Side-chain edits in a nanobody against a TIGR03757 family protein

The nanobody covered a largely hydrophobic surface, formed by helices and neighbouring loops, on a TIGR03757 family integrating conjugative element protein from Rhodocyclales. The target sequence may represent a single domain. All structures and binding outcomes described here were computed, not measured.

Target: MNATMRRLVASVTCATALPSVQAQERVEIFQLSTQLLRGTGTATVYHVDGMERINATLSAGLPSDPVQAEAVARRRFEALTDTDRQAIGASARGLTAAMNYRLTKVPAIVFDGAAVVYGVENVDQARAIYRTWRAQGGR

Starting nanobody: QVQLQESGGGLVQPGGSLRLSCAASGSTTVIRTVGWYRQPPGKQREWVATIIEEFPAWYADSVKGRFAISRDNAKNTVYLQMNDLKPEDTAVYYCNAISSNGLSWGQGTQVTVSS

Modelled complex:
């Protein structure tokens, strides 16, 4: 990744707003399924724990005997639906994007592929932080 | 926070094999989900394989049948066995883990398959 990914500390940091009028920022959200984010709007949302959620489903109510448990789990794995497999793929794509941004925490809100705001659950609040950071020359 | 370190990369001829390791250290004692990713020269990073606990692994189509992921919980380490390596497998390989609202990445290990 050639561009420097700037980390913006949560919620109390002023961020730069863009100096010119342009289309609304490209927003990518990286979160766990259990985290509650507000104001997501048309943002791309990545649930990076999709594979761990599948694990919980596969593991539910397994027999105590290890051999039987493995056989049941394998059968459940093989019976995953197309919807389940698509969720696995989406989680993998989200983790790939998170790696490209070198994100270290969730929730993370990435603006324009240029800056990340951590620990803010309201996208509009994060956007304000980003815009202030950009207005101050952001880098 | 979990710290990850990849190792096992190197120079290998086409058709050869390498075994990568992803070792975890830090305050977290168990890695539940580990993914392997790679960045080919001049390309974006791409997903390779994922293992969750002891369940069967998921693989990208380009590596199915050639790569195998496994884990050693006693060493808190995940392995990527790469067989029948091809020039297009040349990349920096990274592992990641998810823990406690955190994302952990290693520094990467270079795999070069001579053309």
């Amino acid at each position: 990744m050639n561009a420097t990914m700037r980390r913006l500390v949560a919620s109390v940091t002023c961020a730069t707003a863009l100096p010119s009028v342009q289309a609304q920022e490209r927003v990518e959200i990286f979160q766990l399924s259990t985290q509650l984010l507000r104001g997501t709007g048309t943002a791309t949302v990545y649930h990076v724990d999709g594979m761990e959620r599948i694990n919980a489903t596969l593991s539910a109510g397994l027999p105590s005997d290890p051999v039987q448990a493995e056989a049941v789990a394998r059968r459940r794995f093989e019976a995953l639906t197309d919807t389940d497999r698509q969720a696995i793929g989406a989680s993998a794509r989200g983790l790939t994007a998170a790696m490209n941004y070198r994100l270290t925490k969730v929730p993370a809100i990435v603006f324009d592929g240029a800056a990340v705001v951590y620990g803010v659950e309201n996208v509009d609040q994060a956007r304000a932080i980003y815009r202030t950071w950009r207005a101050q020359g952001g880098r | 926070q979990v710290q990850l370190q990849e190792s096992g990369g190197g120079l290998v001829q086409p058709g050869g094999s390498l075994r990568l390791s992803c070792a975890a250290s830090g305050s977290t004692t168990v890695i539940r989900t580990v993914g392997w990713y790679r960045q080919p020269p001049g390309k974006q990073r791409e997903w390779v394989a994922t293992i969750i606990e002891e369940f069967p692994a998921w693989y990208a189509d380009s590596v199915k049948g050639r790569f195998a992921i496994s884990r050693d919980n006693a060493k808190n380490t995940v392995y990527l066995q790469m067989n029948d390596l091809k020039p297009e497998d040349t990349a920096v390989y990274y592992c990641n883990a998810i823990s406690s609202n955190g994302l952990s990445w290693g520094q990467g290990t270079q795999v070069t398959v001579s053309s």

Residues are numbered sequentially along each chain, without an antibody scheme. In the starting model, the binder's CDR2 lay against the target's Met51, Asn55 and Phe77, its framework covered the helix bearing target Leu95 and Met99, and its CDR3 ran along the target loop from Leu103 to Val106. Each variant was made from the best design so far, and all edited residues belong to the binder.

(1) In CDR2, Phe55 was changed to Gln and Ala57 to Asn. The phenylalanine had rested on target Asn55, Leu58 and Ala73, while the alanine had no steady contact. The variant probably bound about as well as the starting design, which was kept. Gln55 touched only target Asn55 and Asn57 found no partner, suggesting that the aromatic ring was dispensable.

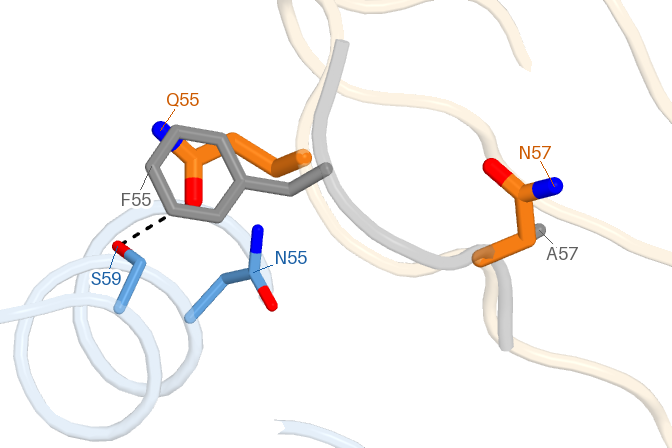
Phe55 to Gln and Ala57 to Asn near target Asn55 and Ser59, with the old binder laid onto the new pose (old side chains gray, new ones orange, target residues blue). Each close-up shows one of several predicted models, with close polar atoms joined by dashes; only those that persist from model to model count as bonds in the text.

(2) The edits were Arg32 to Pro in CDR1 and Leu103 to Asn in CDR3. The arginine had grazed target Glu52. The leucine had lain against target Leu103, Thr104 and Val106, sharing a backbone hydrogen bond with Thr104. The modelled interface bound worse. The variant could not be placed reliably; proline may have distorted CDR1, or asparagine may have been too polar for the leucine's site.

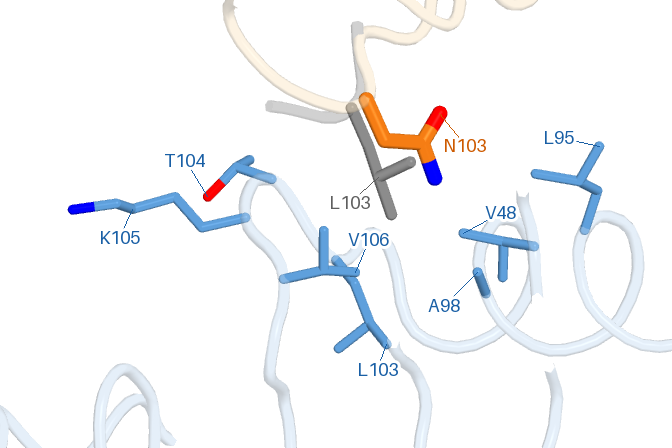
Leu103 to Asn near target Leu95 and Leu103 to Val106, with the variant laid onto the earlier design's pose.

(3) Arg32 was changed to Lys, and Phe55 to Asn, replacing the light touch on target Glu52 and the ring beside target Asn55, Leu58 and Ala73. Binding was expected to be stronger, and both edits were carried forward. Lys32 made no steady contact, but the binder's Asn55 hydrogen-bonded to target Asn55 and Ser59. A short amide plausibly suited this polar spot, although the edits were not separated.

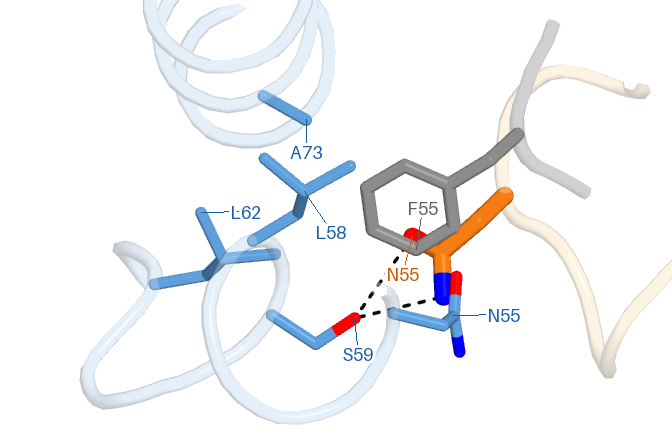
Phe55 to Asn near target Asn55, Leu58, Ser59 and Ala73.

(4) This variant combined Thr33 to Val, Asn55 to Phe and Trp58 to Phe. Thr33, in CDR1, had hydrogen-bonded to target Glu52, and Asn55 to target Asn55 and Ser59. Trp58, in CDR2, had covered target Ile54, Leu58, Phe77, Leu80 and Ile88. Predicted binding was far weaker than in the best design so far, with no dependable pose. Phe55 had been tolerated originally, so suspicion fell more on the lost threonine hydroxyl or the smaller ring at 58.

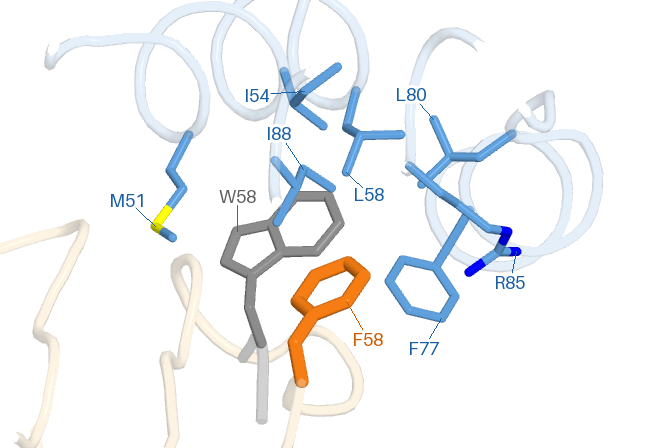
Trp58 to Phe near target Ile54, Leu58, Phe77, Leu80 and Ile88.

(5) Ile52 to Ser was paired with Leu103 to Trp. The CDR2 isoleucine had contacted target Met51, Glu52 and Asn55, and the leucine had lined the target loop around Thr104. The computed comparison came out far worse, and the binder's position was uncertain. Serine may have removed needed hydrophobic bulk, while tryptophan may have crowded the loop.

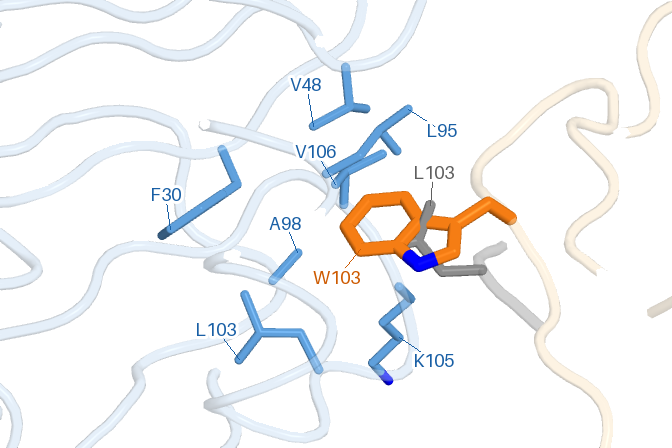
Leu103 to Trp near target Val48, Leu95, Leu103 and Val106.

(6) Thr33, the partner of target Glu52, was changed to Tyr, and Trp58, on the hydrophobic patch around target Phe77, to Leu. The variant was predicted to bind less strongly. No trustworthy pose emerged. Tyrosine holds its hydroxyl much farther out than threonine, and leucine covers less surface than tryptophan; either could have mattered.

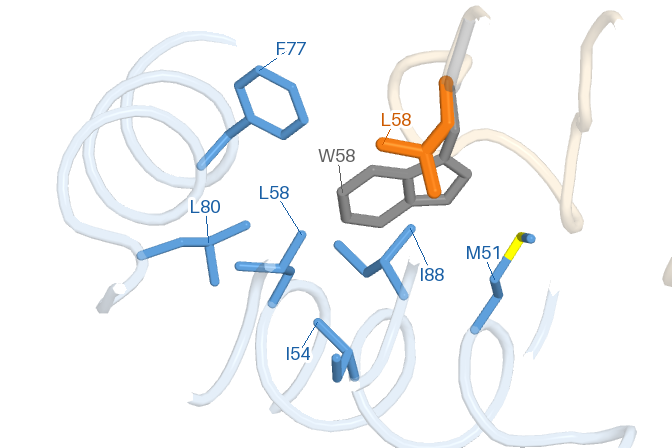
Trp58 to Leu near target Ile54, Phe77 and Ile88, with the variant laid onto the earlier design's pose.

(7) Thr33 to Ile and Ile52 to Tyr altered two residues that had both touched target Glu52, with Ile52 also meeting target Met51 and Asn55. This was probably a far weaker binder. Its placement was unresolved, but isoleucine cannot donate a side-chain hydrogen bond, and tyrosine may have been too large to fit against the helix.

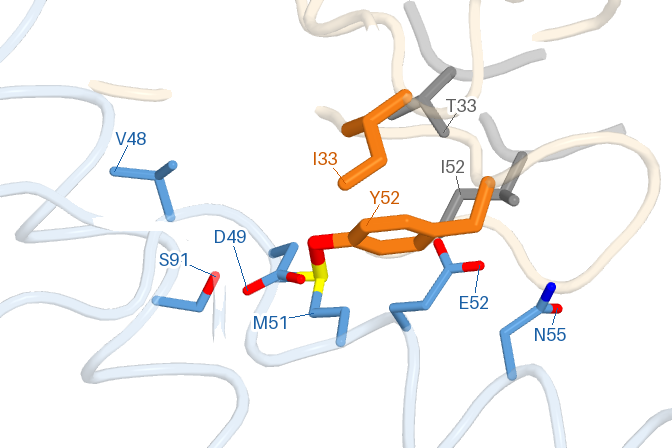
Ile52 to Tyr and Thr33 to Ile near target Met51, Glu52 and Asn55.

(8) Thr33 was changed to His, and Thr50 in CDR2 to Trp. These had contacted target Glu52 and Met51, respectively. The predicted interface bound worse. Trp50 reached target Met51, Ile88, Ser91, Ala92 and Leu95, whereas His33 had no lasting contact. The wider packing apparently failed to offset the lost hydrogen bond, or was itself too tight.

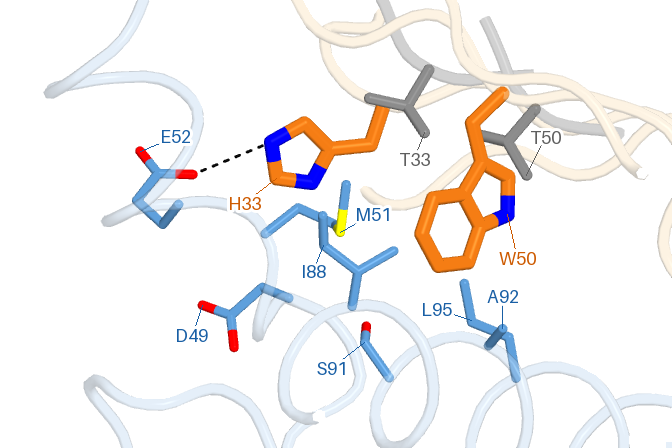
Thr50 to Trp and Thr33 to His near target Met51, Glu52, Ile88 and Leu95.

(9) The edits were Asn55 to Gly and, in CDR3, Ile98 to Ala. The asparagine had bonded to target Asn55 and Ser59, and the isoleucine had leaned on target Leu95. Binding was expected to be far weaker, and the model gave no reliable arrangement. Glycine may have loosened CDR2, and alanine may have left a gap over target Leu95.

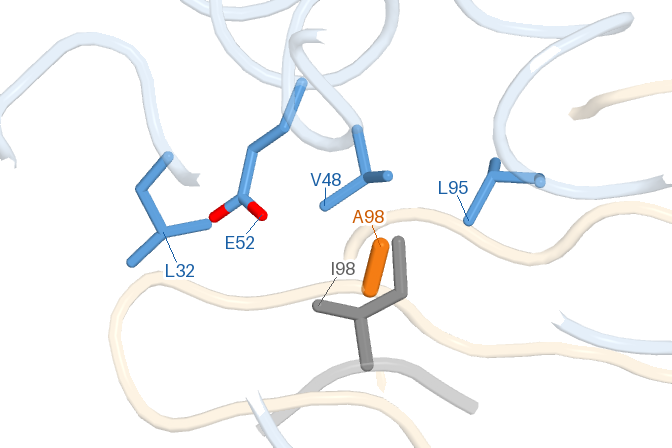
Ile98 to Ala near target Val48 and Leu95.

(10) In CDR3, Ser100 was changed to Asn and Gly102 to Gln. The serine had brushed target Leu32 and Gln35, and the glycine target Thr104, Lys105 and Val106. Modelled binding was stronger, and both edits were retained. The new residues remained peripheral, but binder Asn101 now nestled against target Val106, while binder Asn55 lost its bond to target Asn55. Replacing glycine may have steadied the loop; the contacts alone explained little.

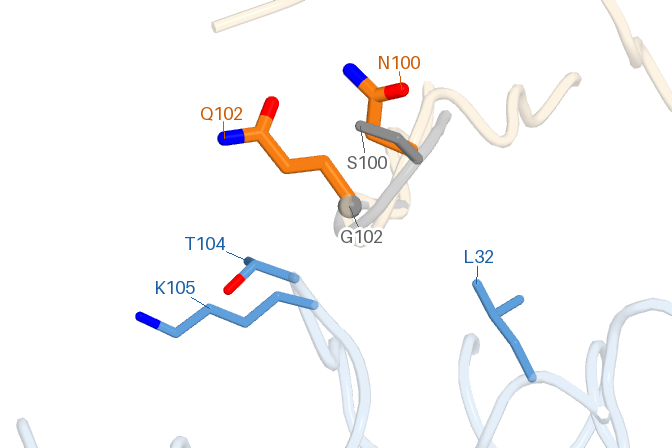
Gly102 to Gln and Ser100 to Asn near target Leu32, Thr104 and Lys105.

(11) Thr50 to Gln was combined with Asn101 to Ser. Thr50 had touched target Met51. Asn101 had hydrogen-bonded to target Gln35 and met target Val106 through packing and a backbone bond. The computed result was worse than for the best design so far. Both replacements kept these contacts, which therefore did not explain the decline.

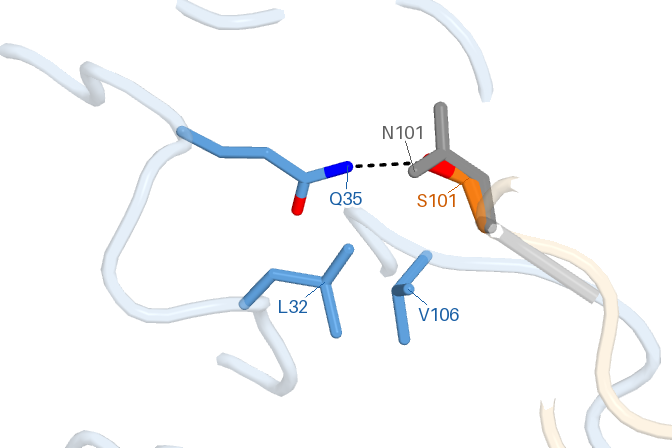
Asn101 to Ser near target Leu32, Gln35 and Val106.

(12) Ile52, against target Met51, Glu52 and Asn55, was changed to Leu, and Ala57, which lacked a steady partner, to Gly. The variant was predicted to bind more strongly and became the best design so far. Leu52 kept the same neighbours. Target Asn55 gained hydrogen bonds from the binder's Asn55 and Glu53 backbone, although binder Asn55 released target Ser59. The edits may together have let CDR2 settle more favourably.

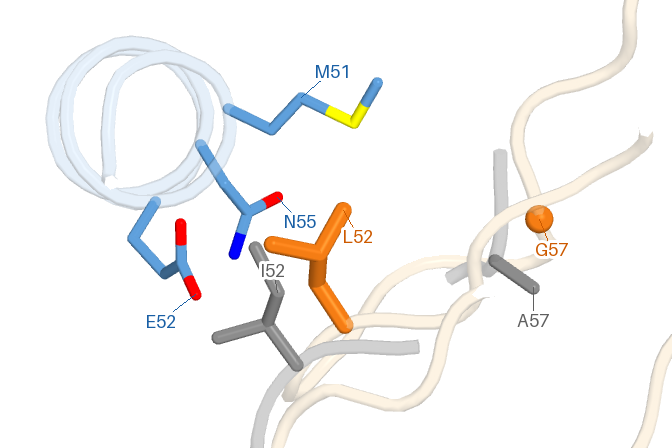
Ile52 to Leu and Ala57 to Gly near target Met51, Glu52 and Asn55.

(13) CDR2 received Glu54 to Phe, Pro56 to Ile and Trp58 to Ile. The glutamate had skimmed target Ser59, the proline had no steady contact, and the tryptophan had spanned target Met51, Ile54, Asn55, Phe77 and Ile88. The result was probably a stronger binder, and all three edits were kept. Phe54 met target Leu62, Glu70 and Ala73, and its backbone hydrogen-bonded to target Arg74. Ile56 lay on target Arg74 and Phe77, and Ile58 on target Phe77 and Ile88. Binder Thr33 gained a bond to target Asn55 as binder Asn55 lost its own. Spreading hydrophobic contact along the loop may explain why a smaller residue at 58 now sufficed.

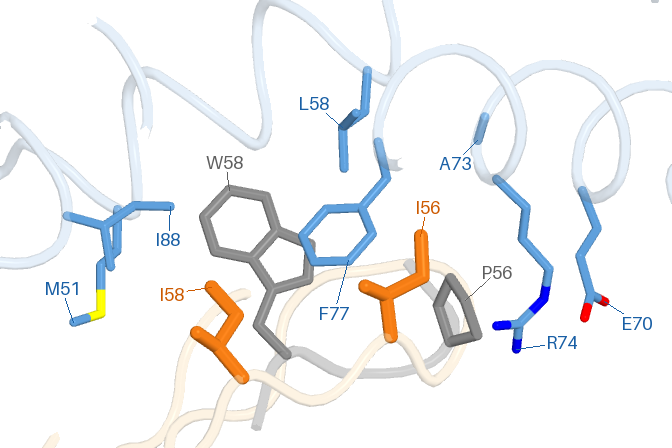
Trp58 to Ile and Pro56 to Ile near target Arg74, Phe77 and Ile88.

(14) The edits were Asn55 to Trp, Ile98 to Met and Leu103 to Glu. Asn55 had by then only grazed target Arg74, Ile98 had contacted target Val48 and Leu95, and Leu103 had lain along target Leu103 to Val106. The modelled interface bound far worse. Trp55 made only glancing contacts, and Met98 traded target Leu95 for Glu52. Glu103 left the target loop, and the backbone bonds to target Thr104 and Val106 disappeared. A charge in this hydrophobic site may have dislodged CDR3.

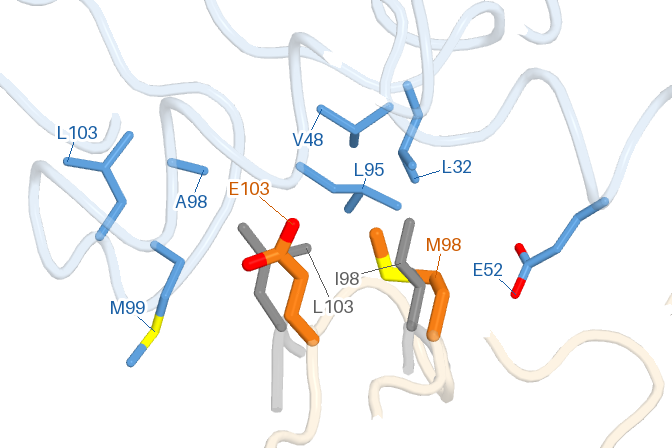
Leu103 to Glu and Ile98 to Met near target Val48, Glu52, Leu95 and Leu103.

(15) Ile98 was changed to Val and Leu103 to Ile, at the contacts with target Val48 and Leu95 and with the Thr104 loop, respectively. Expected binding was on par with the best design so far, which was kept. Val98 still touched target Leu95, and Ile103 retained target Val106 and the backbone bond to target Thr104. Similar aliphatic side chains apparently preserved what mattered.

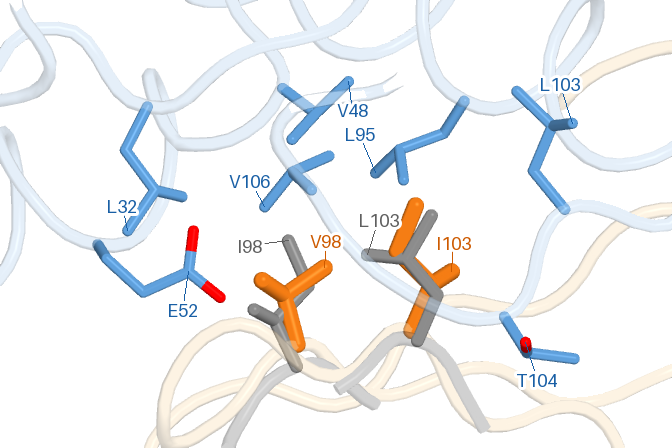
Leu103 to Ile and Ile98 to Val near target Leu95, Thr104 and Val106.

(16) Thr33 to Gln accompanied Leu103 to Glu. The threonine had hydrogen-bonded to target Glu52 and Asn55, and the leucine had held the target loop at Thr104. Predicted binding was far weaker. Gln33 only brushed target Met51 and Glu52, and Glu103 only target Met99. The framework's Tyr37 and Arg45 also lost some packing. Both ends of the interface seemed to have loosened, so neither edit could be blamed alone.

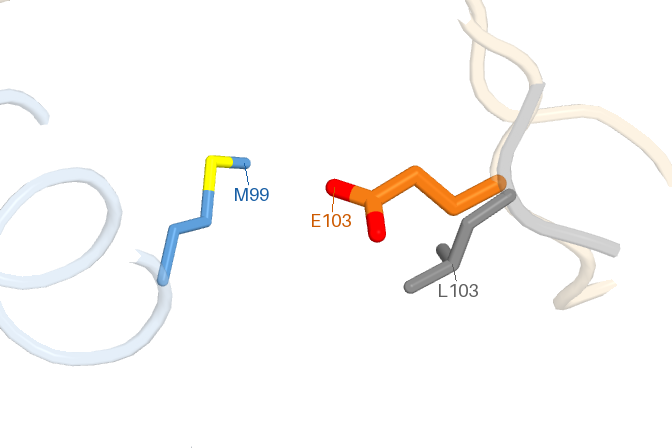
Leu103 to Glu near target Met99, with the old binder laid onto the new pose.

(17) Leu52, against target Met51, Asn55 and Phe77, was changed to Glu, and Ile58, against target Phe77 and Ile88, to Thr. The computed outcome was worse. The binder's Glu52 exchanged target Phe77 for Leu58, Thr58 scarcely reached the patch, and binder Glu53 lost its hydrogen bonds to target Asn55 and Ser59. Polar side chains probably covered this hydrophobic surface poorly.

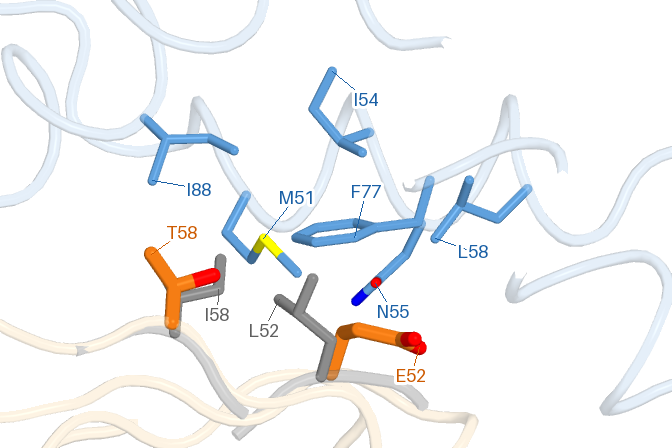
Leu52 to Glu and Ile58 to Thr near target Met51, Leu58, Phe77 and Ile88.

The overall best was variant 13, which had a confidently modelled interface and was predicted to bind far better than the starting nanobody. It carried Lys32, Leu52, Phe54, Asn55, Ile56, Gly57, Ile58, Asn100 and Gln102.

Final nanobody: QVQLQESGGGLVQPGGSLRLSCAASGSTTVIKTVGWYRQPPGKQREWVATILEFNIGIYADSVKGRFAISRDNAKNTVYLQMNDLKPEDTAVYYCNAISNNQLSWGQGTQVTVSS

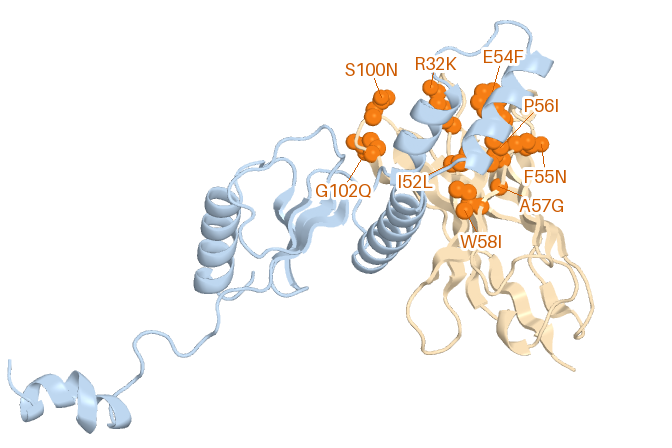
The final complex, with the target pale blue, the binder pale orange and side chains that differ from the start as orange spheres.

The predictions favoured a hydrophobic CDR2, with leucine at 52 over target Met51, phenylalanine at 54 beside target Leu62 and Ala73, and isoleucines at 56 and 58 around target Phe77. They also favoured polar anchors: binder Thr33 bonded to target Glu52 and Asn55, and binder Glu53 to target Asn55 and Ser59. In CDR3, they favoured isoleucine or valine at 98 over target Leu95, and leucine or isoleucine at 103, with backbone bonds from positions 101 and 103 to target Val106 and Thr104. The framework's Tyr37, Arg45, Trp47, Tyr94 and Trp105, never edited, covered the target helix from Ala92 to Met99.

Because edits always came in groups, the warnings are inferences. The predictions disfavoured every variant that replaced Thr33 or Thr50, put a polar, charged or aromatic residue at 52 or 103, or put alanine or methionine at 98. Trp58 was best left in place unless hydrophobic residues at 54 and 56 shared its load.